The target is an acyl-CoA thioesterase from Lutibacter, or possibly one domain of it: MENKEQNRYSFPIKVEKNHIDDLNHVNNIQYVNWILQVAENHWNFVTNKKFKDSYAWVVLRHEIDYLKSAKLNDELIVTTWIKENYGVKSERIVYVKRNDELLVKAKTIWVLLNKKTMRPIRIPKEIKDLFFQDKI

The starting design is a 65-residue minibinder: NLTLRIVIRYPDPDDPDGPPVVVTLSREMEGPNRNRATVIRETSKGRREEIVPLTEYYRRLAHPV

Predicted starting complex, target first:
Amino acid sequence: MENKEQNRYSFPIKVEKNHIDDLNHVNNIQYVNWILQVAENHWNFVTNKKFKDSYAWVVLRHEIDYLKSAKLNDELIVTTWIKENYGVKSERIVYVKRNDELLVKAKTIWVLLNKKTMRPIRIPKEIKDLFFQDKI
Amino acid sequence: NLTLRIVIRYPDPDDPDGPPVVVTLSREMEGPNRNRATVIRETSKGRREEIVPLTEYYRRLAHPV
Repeated sequence: MENKEQNRYSFPIKVEKNHIDDLNHVNNIQYVNWILQVAENHWNFVTNKKFKDSYAWVVLRHEIDYLKSAKLNDELIVTTWIKENYGVKSERIVYVKRNDELLVKAKTIWVLLNKKTMRPIRIPKEIKDLFFQDKI
Repeated sequence: NLTLRIVIRYPDPDDPDGPPVVVTLSREMEGPNRNRATVIRETSKGRREEIVPLTEYYRRLAHPV
């Protein structure tokens, strides 16, 4: 892995009225939804039908630091990458930024399951390699 | 049985220069206890642990303060 870098995935969000709670800030559950969505989009971007048919991911743990609030009409970038794979577990990082300002950071521990048995399975090399790419 | 754990950290409104408030929410994803969750709230003043129904779990997730 020394000559590879993490495959990063990002998508933009414009904060809209349905994201806002009674305190005029993005509600905390919405950030959890974005954290899950960006991870799913990243998997769908790098994977293929064979792997989708064979494997499932479940969340074991979220650690979320709510550092600053976002408001209506804020334009955010949600960025994610895999920091480390360890046995059956994958450590994913998610940043939510407004320009250069970090609003939320999260660490999500995902567990790989055999889709037929729903039991944890050691992450195979071919899946680990999907999330890393050669430096260009 | 897989247990989902969510750890939330935010500045303590009563002690903004001190350590953050840490809220840990845990639930089992299947089995007889799947409709209940454990909530642990830690501040500079102490630690409180509660077992709550899922409706309260989602309320605490949305409004941890």

The site centres on a target strand running from Val58 to Tyr66, with Asn28, Ile29 and Val32 on a nearby helix. The binder's first strand pairs with the target strand through backbone hydrogen bonds from binder Arg5, Val7 and Arg9, while Leu61 and Ala62 of the binder's helix rest on target Ile29.

Every structure and effect described here comes from computer prediction, not measurement. Each trial makes one or more swaps in the parent sequence, meaning the best binder design so far, and is compared with it.

## Trial 1: I8R

Is the I8R variant predicted to bind the target more strongly?

Result: No, it appears to bind far more weakly in the prediction. Ile8, on the binder's pairing strand, lies against target Tyr66, and with arginine there the binder can no longer be placed reliably. A long, charged side chain probably suits this aromatic contact poorly. Ile8 stays.

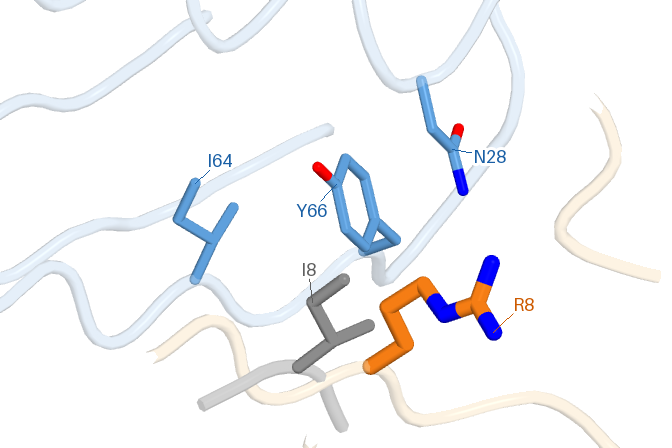
I8R beside target Asn28, Ile64 and Tyr66, with the old side chain gray, the new one orange and target residues blue. In every panel, a dashed line is a polar contact in that particular model; some don't hold up in repeat predictions, and the text doesn't count them.

## Trial 2: R9V+Y58F

Does binding survive R9V+Y58F intact?

Result: No, predicted binding weakens greatly. In the parent sequence, Arg9 forms salt bridges with target Glu63 and Asp65, while binder Tyr58 only grazes target Ile29. The variant has no dependable bound arrangement. Losing the positive charge is a plausible cause, though this trial cannot separate the swaps. Neither is kept.

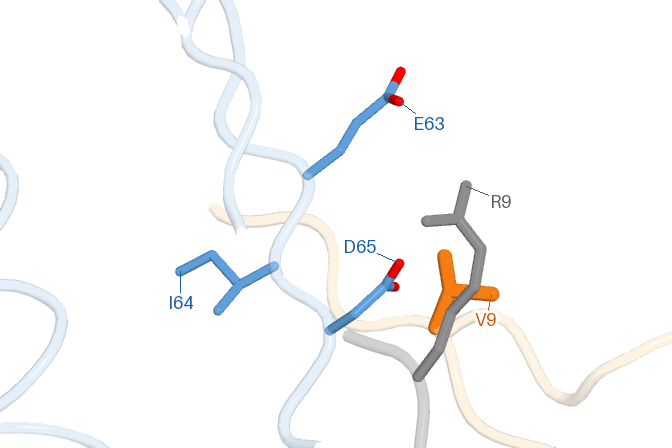
R9V beside target Glu63, Ile64 and Asp65.

## Trial 3: R5T

How does R5T rate: helps, hurts, or neutral?

Result: It helps predicted binding greatly. Binder Arg5 puts a positive charge close to target Arg61. Threonine still touches that residue and keeps the backbone hydrogen bonds to target Leu60 and His62. The gain likely reflects relief of charge repulsion, perhaps aided by threonine's preference for strands. R5T enters the parent sequence.

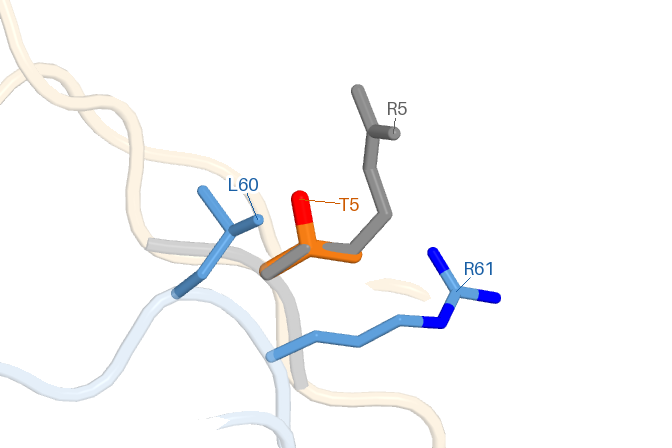
R5T beside target Leu60 and Arg61.

## Trial 4: T3S

Compared with the parent sequence, does the T3S version have improved binding?

Result: No, predicted binding is on a par. Binder Thr3, on the pairing strand, skims target Leu60, and serine only skims target Val59 and Leu60. The lost methyl group seems to contribute little. Thr3 stays.

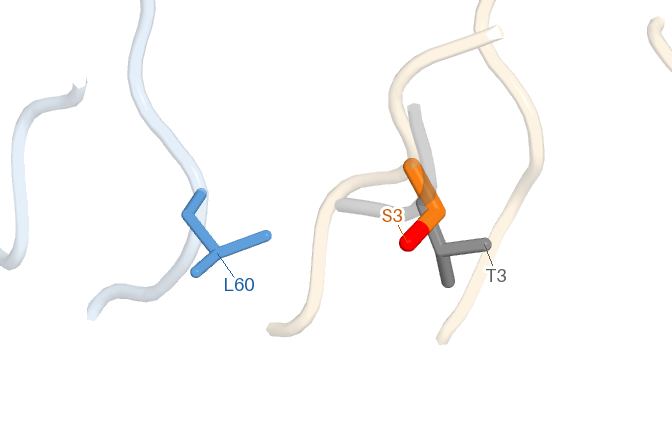
T3S beside target Leu60.

## Trial 5: R9K

What's the likely effect of R9K?

Result: A loss in binding is predicted. Lysine keeps the backbone hydrogen bonds to target Ile64 and Tyr66, but the salt bridges to target Glu63 and Asp65 disappear. Positive charge alone seems insufficient: arginine's broad guanidinium group may span both acids where lysine's single amine does not. Arg9 stays.

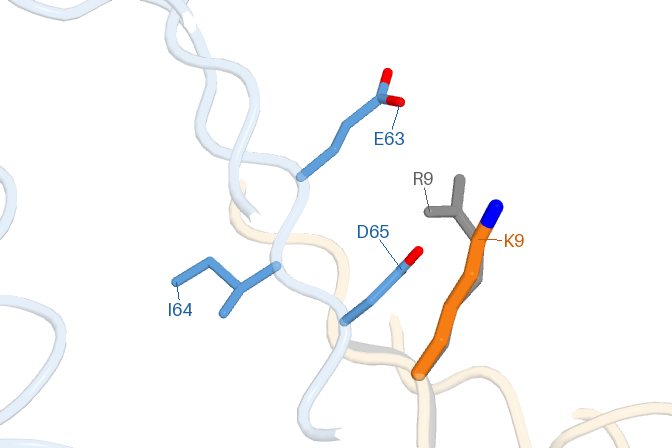
R9K beside target Glu63, Ile64 and Asp65.

## Trial 6: L2F+Y10F

Does L2F+Y10F improve or worsen binding to the target?

Result: It improves predicted binding. In the loop before the binder's strand, Leu2 hardly reaches target Val58, whereas Phe2 settles against target Val58 and Leu113. Binder position 10 only brushes target Tyr66 with either ring. The added hydrophobic contact makes L2F the likelier contributor, but this trial does not isolate it. Both swaps are carried forward.

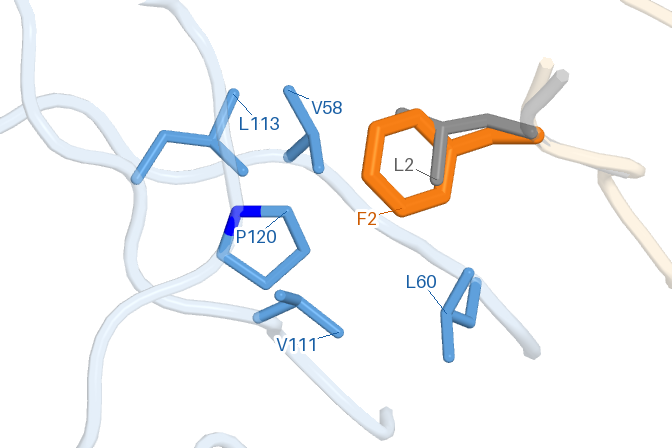
L2F beside target Val58, Leu60, Val111, Leu113 and Pro120.

## Trial 7: V7Q

Is the V7Q variant predicted to bind the target more strongly?

Result: No, it is predicted to bind more weakly. Like valine, glutamine hydrogen-bonds through its backbone to target His62 and Ile64 and lies against target Glu63. However, binder Arg9 loses its salt bridge to that glutamate, so the longer polar side chain may disturb the neighbouring charge pair. Val7 stays.

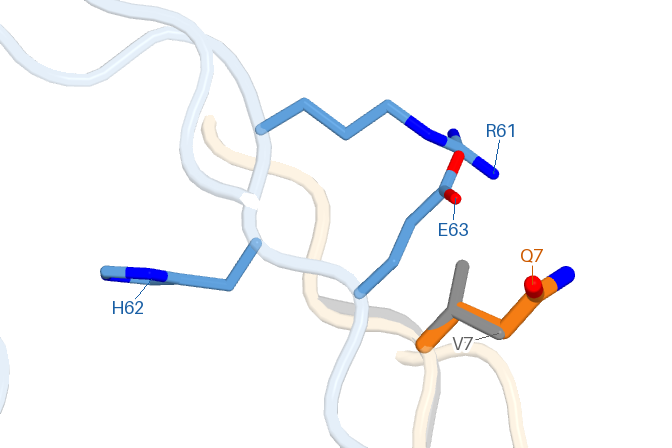
V7Q beside target Arg61, His62 and Glu63.

## Trial 8: P11A+L61F

Does binding survive P11A+L61F intact?

Result: No, modelled binding weakens. In a binder loop, Ala11 gives up proline's faint contact with target Tyr66. On the binder's helix, Phe61 keeps leucine's contact with target Ile29 and adds target Val32. These contacts do not readily explain the decline; a looser loop or an awkwardly large ring could be responsible. Neither swap is kept.

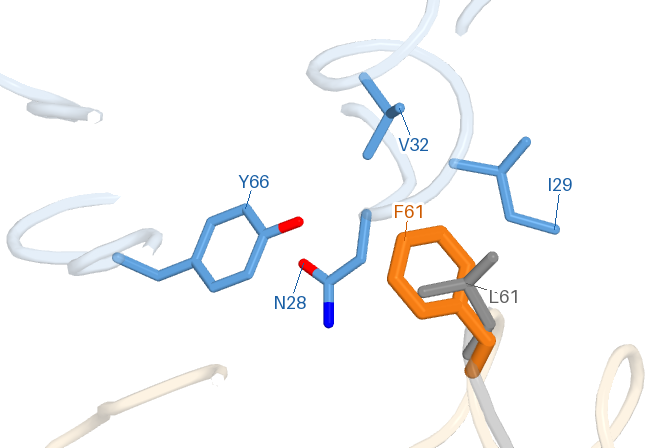
L61F beside target Asn28, Ile29, Val32 and Tyr66.

## Trial 9: I6F

How does I6F rate: helps, hurts, or neutral?

Result: It helps predicted binding. From the binder's strand, Ile6 rests on target His62, while Phe6 also reaches target Val32 and Ile64. The larger ring probably fills hydrophobic space between the target's strand and helix. I6F joins the parent sequence.

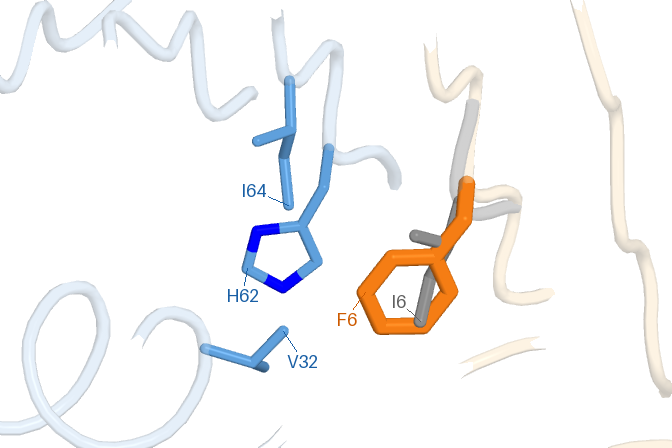
I6F beside target Val32, His62 and Ile64.

## Trial 10: F2N+L4K

Compared with the parent sequence, does the F2N+L4K version have improved binding?

Result: No, predicted binding declines sharply. In the current parent sequence, Phe2 nestles among target Val58, Leu60, Val111, Leu113 and Pro120. The small, polar Asn2 makes no lasting contact. Binder Lys4 still lies on target Val59, as leucine does. Vacating the hydrophobic patch is a likely cost, though the new charge may also matter. Both swaps are dropped.

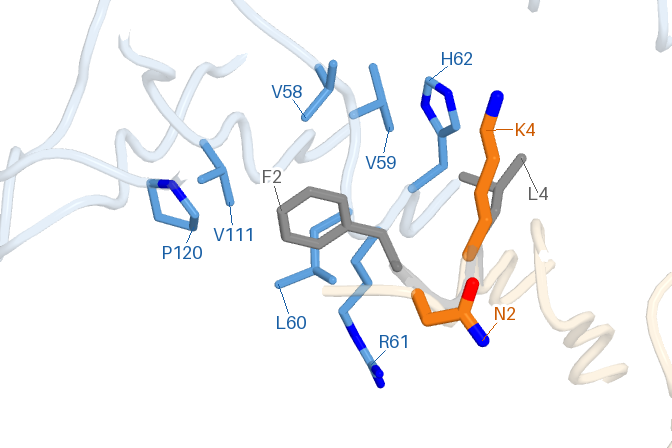
F2N+L4K beside target Val58, Val59, Leu60, Arg61, His62, Val111 and Pro120.

## Trial 11: T3F

What's the likely effect of T3F?

Result: A loss in binding is expected. Both threonine and phenylalanine make only glancing contact with target Leu60, so the contacts leave this result unexplained. The binder keeps Thr3.

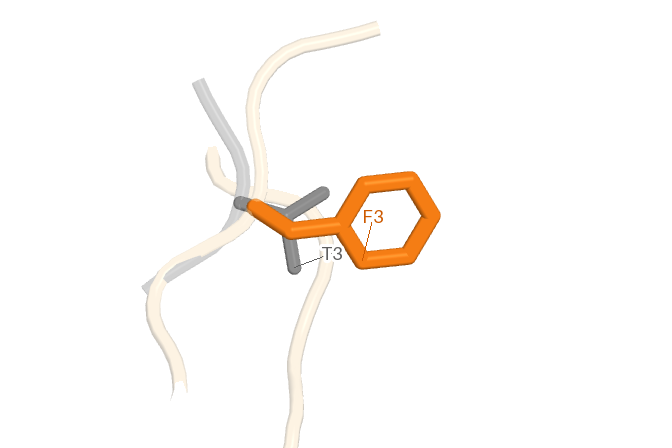
T3F, with no target residue close enough to be drawn.

## Trial 12: F2L+T5S

Does F2L+T5S improve or worsen binding to the target?

Result: It worsens predicted binding. Binder Leu2 does not hold the hydrophobic patch that Phe2 covers. Binder Ser5 keeps the backbone pairing and trades packing against target Arg61 for a hydrogen bond to it. Leucine may be too small for the patch, but either swap could contribute. Neither is kept.

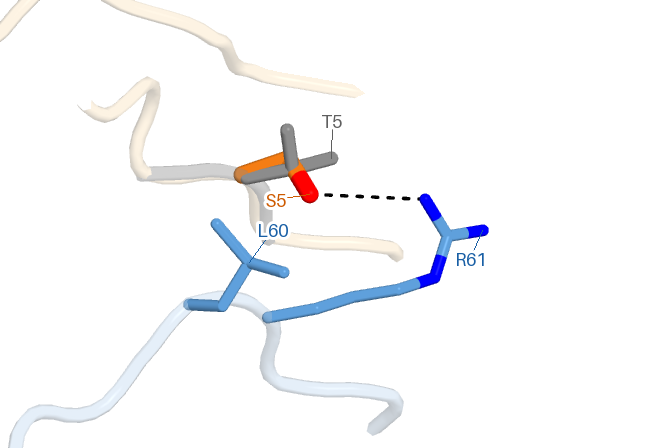
T5S beside target Leu60 and Arg61.

## Trial 13: N1Q+P64V

Is the N1Q+P64V variant predicted to bind the target more strongly?

Result: No, it appears comparable in the prediction. Binder position 1 has no stable contact either way. In the binder's tail, Pro64 grazes target Asn28, whereas Val64 and its neighbour Val65 both lean on target Tyr66. This extra contact brings no evident net benefit, and the parent sequence is unchanged.

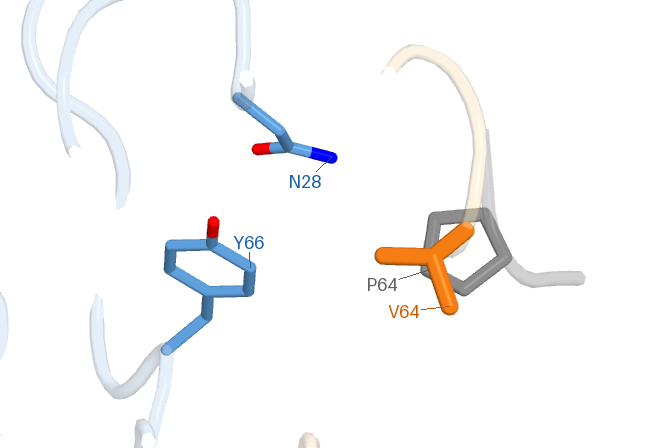
P64V beside target Asn28 and Tyr66.

## Trial 14: F10Y

Does binding survive F10Y intact?

Result: Yes, predicted binding is intact. With or without the hydroxyl, the ring only brushes target Tyr66. Because this reverses one half of L2F+Y10F at no clear cost, it points to L2F as the source of that gain. The binder keeps Phe10.

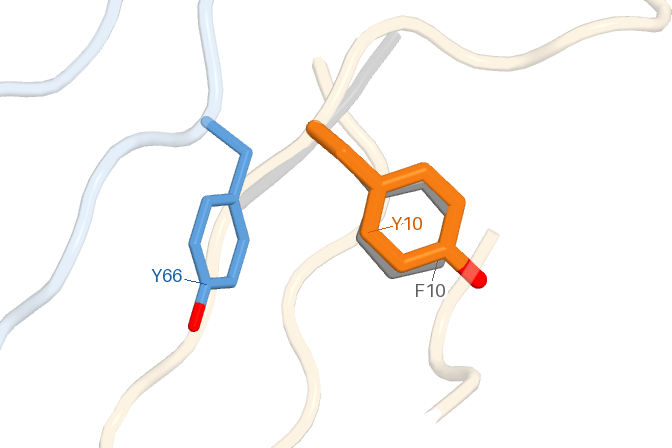
F10Y beside target Tyr66.

## Trial 15: Y58S

How does Y58S rate: helps, hurts, or neutral?

Result: It is predicted to be neutral. Tyr58, on the binder's helix, has no persistent target contact in this parent sequence, and neither does serine. The ring seems dispensable for the interface, but with no gain from the swap, Tyr58 stays.

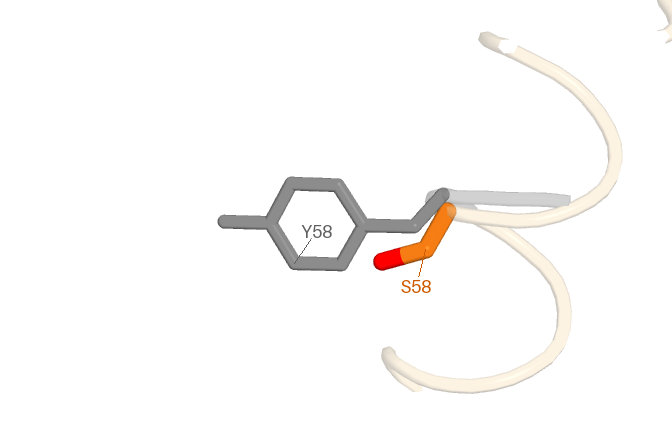
Y58S, with no target residue close enough to be drawn.

## Trial 16: V7N

Compared with the parent sequence, does the V7N version have improved binding?

Result: No, predicted binding declines. Asparagine preserves the backbone pairing and the contact with target Glu63, yet binder Arg9 loses its salt bridge to that glutamate, and binder Ala62 loses its packing against target Ile29. As with V7Q, a polar amide seems to unsettle an arrangement that strand-favoring valine supports. Val7 stays.

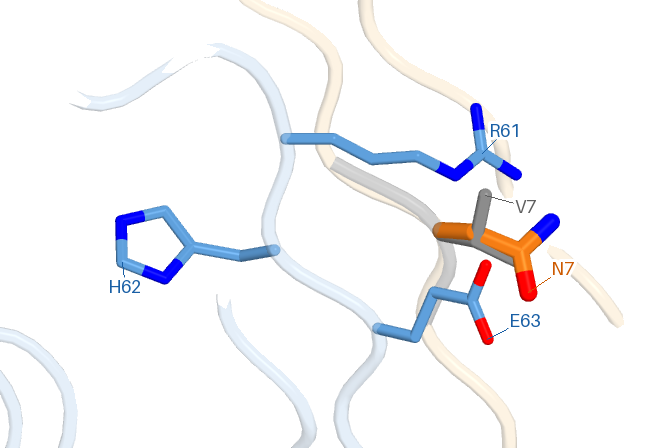
V7N beside target Arg61, His62 and Glu63.

## Which design ranks highest?

The best design carries L2F+R5T+I6F+Y10F. Its interface is modelled with confidence, and its predicted binding is far better than that of the starting design.

Its sequence is: NFTLTFVIRFPDPDDPDGPPVVVTLSREMEGPNRNRATVIRETSKGRREEIVPLTEYYRRLAHPV

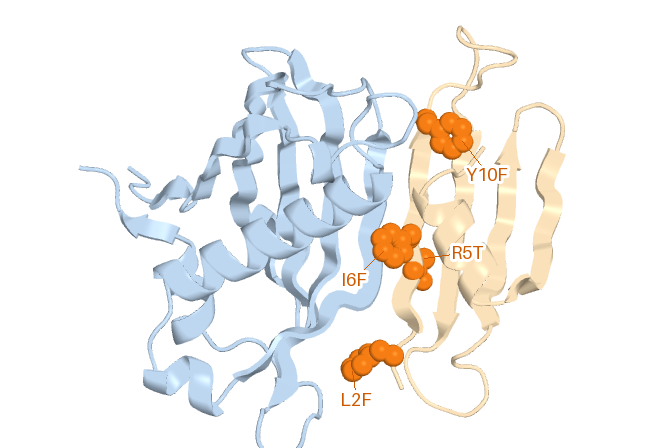
The whole final complex, with the target pale blue, the binder pale orange and the side chains that differ from the start as orange spheres.

## What does this target want from a binder?

The predictions favor a binder strand whose positions 5, 7 and 9 pair with the backbone of target Leu60, His62, Ile64 and Tyr66. Position 5 does best with uncharged threonine beside target Arg61. Position 9 does best with arginine bridging target Glu63 and Asp65, apparently supported by valine at position 7.

They also favor phenylalanine at binder position 2, covering the hydrophobic patch around target Val58 and Leu113, and at position 6, reaching target Val32, His62 and Ile64. The best design retains binder Ile8 on target Tyr66, binder Leu4 on target Val59, and binder Leu61 and Ala62 on target Ile29, with Ala62 also making a backbone hydrogen bond to target Asn28.

On the binder, the predictions argue against arginine at 5 or 8, glutamine or asparagine at 7, lysine at 9 and phenylalanine at 3. Valine at 9 and smaller residues at 2 also look unfavorable, though they appear only in paired swaps. The swaps tried at positions 1, 10 and 64, along with T3S and Y58S, make little predicted difference.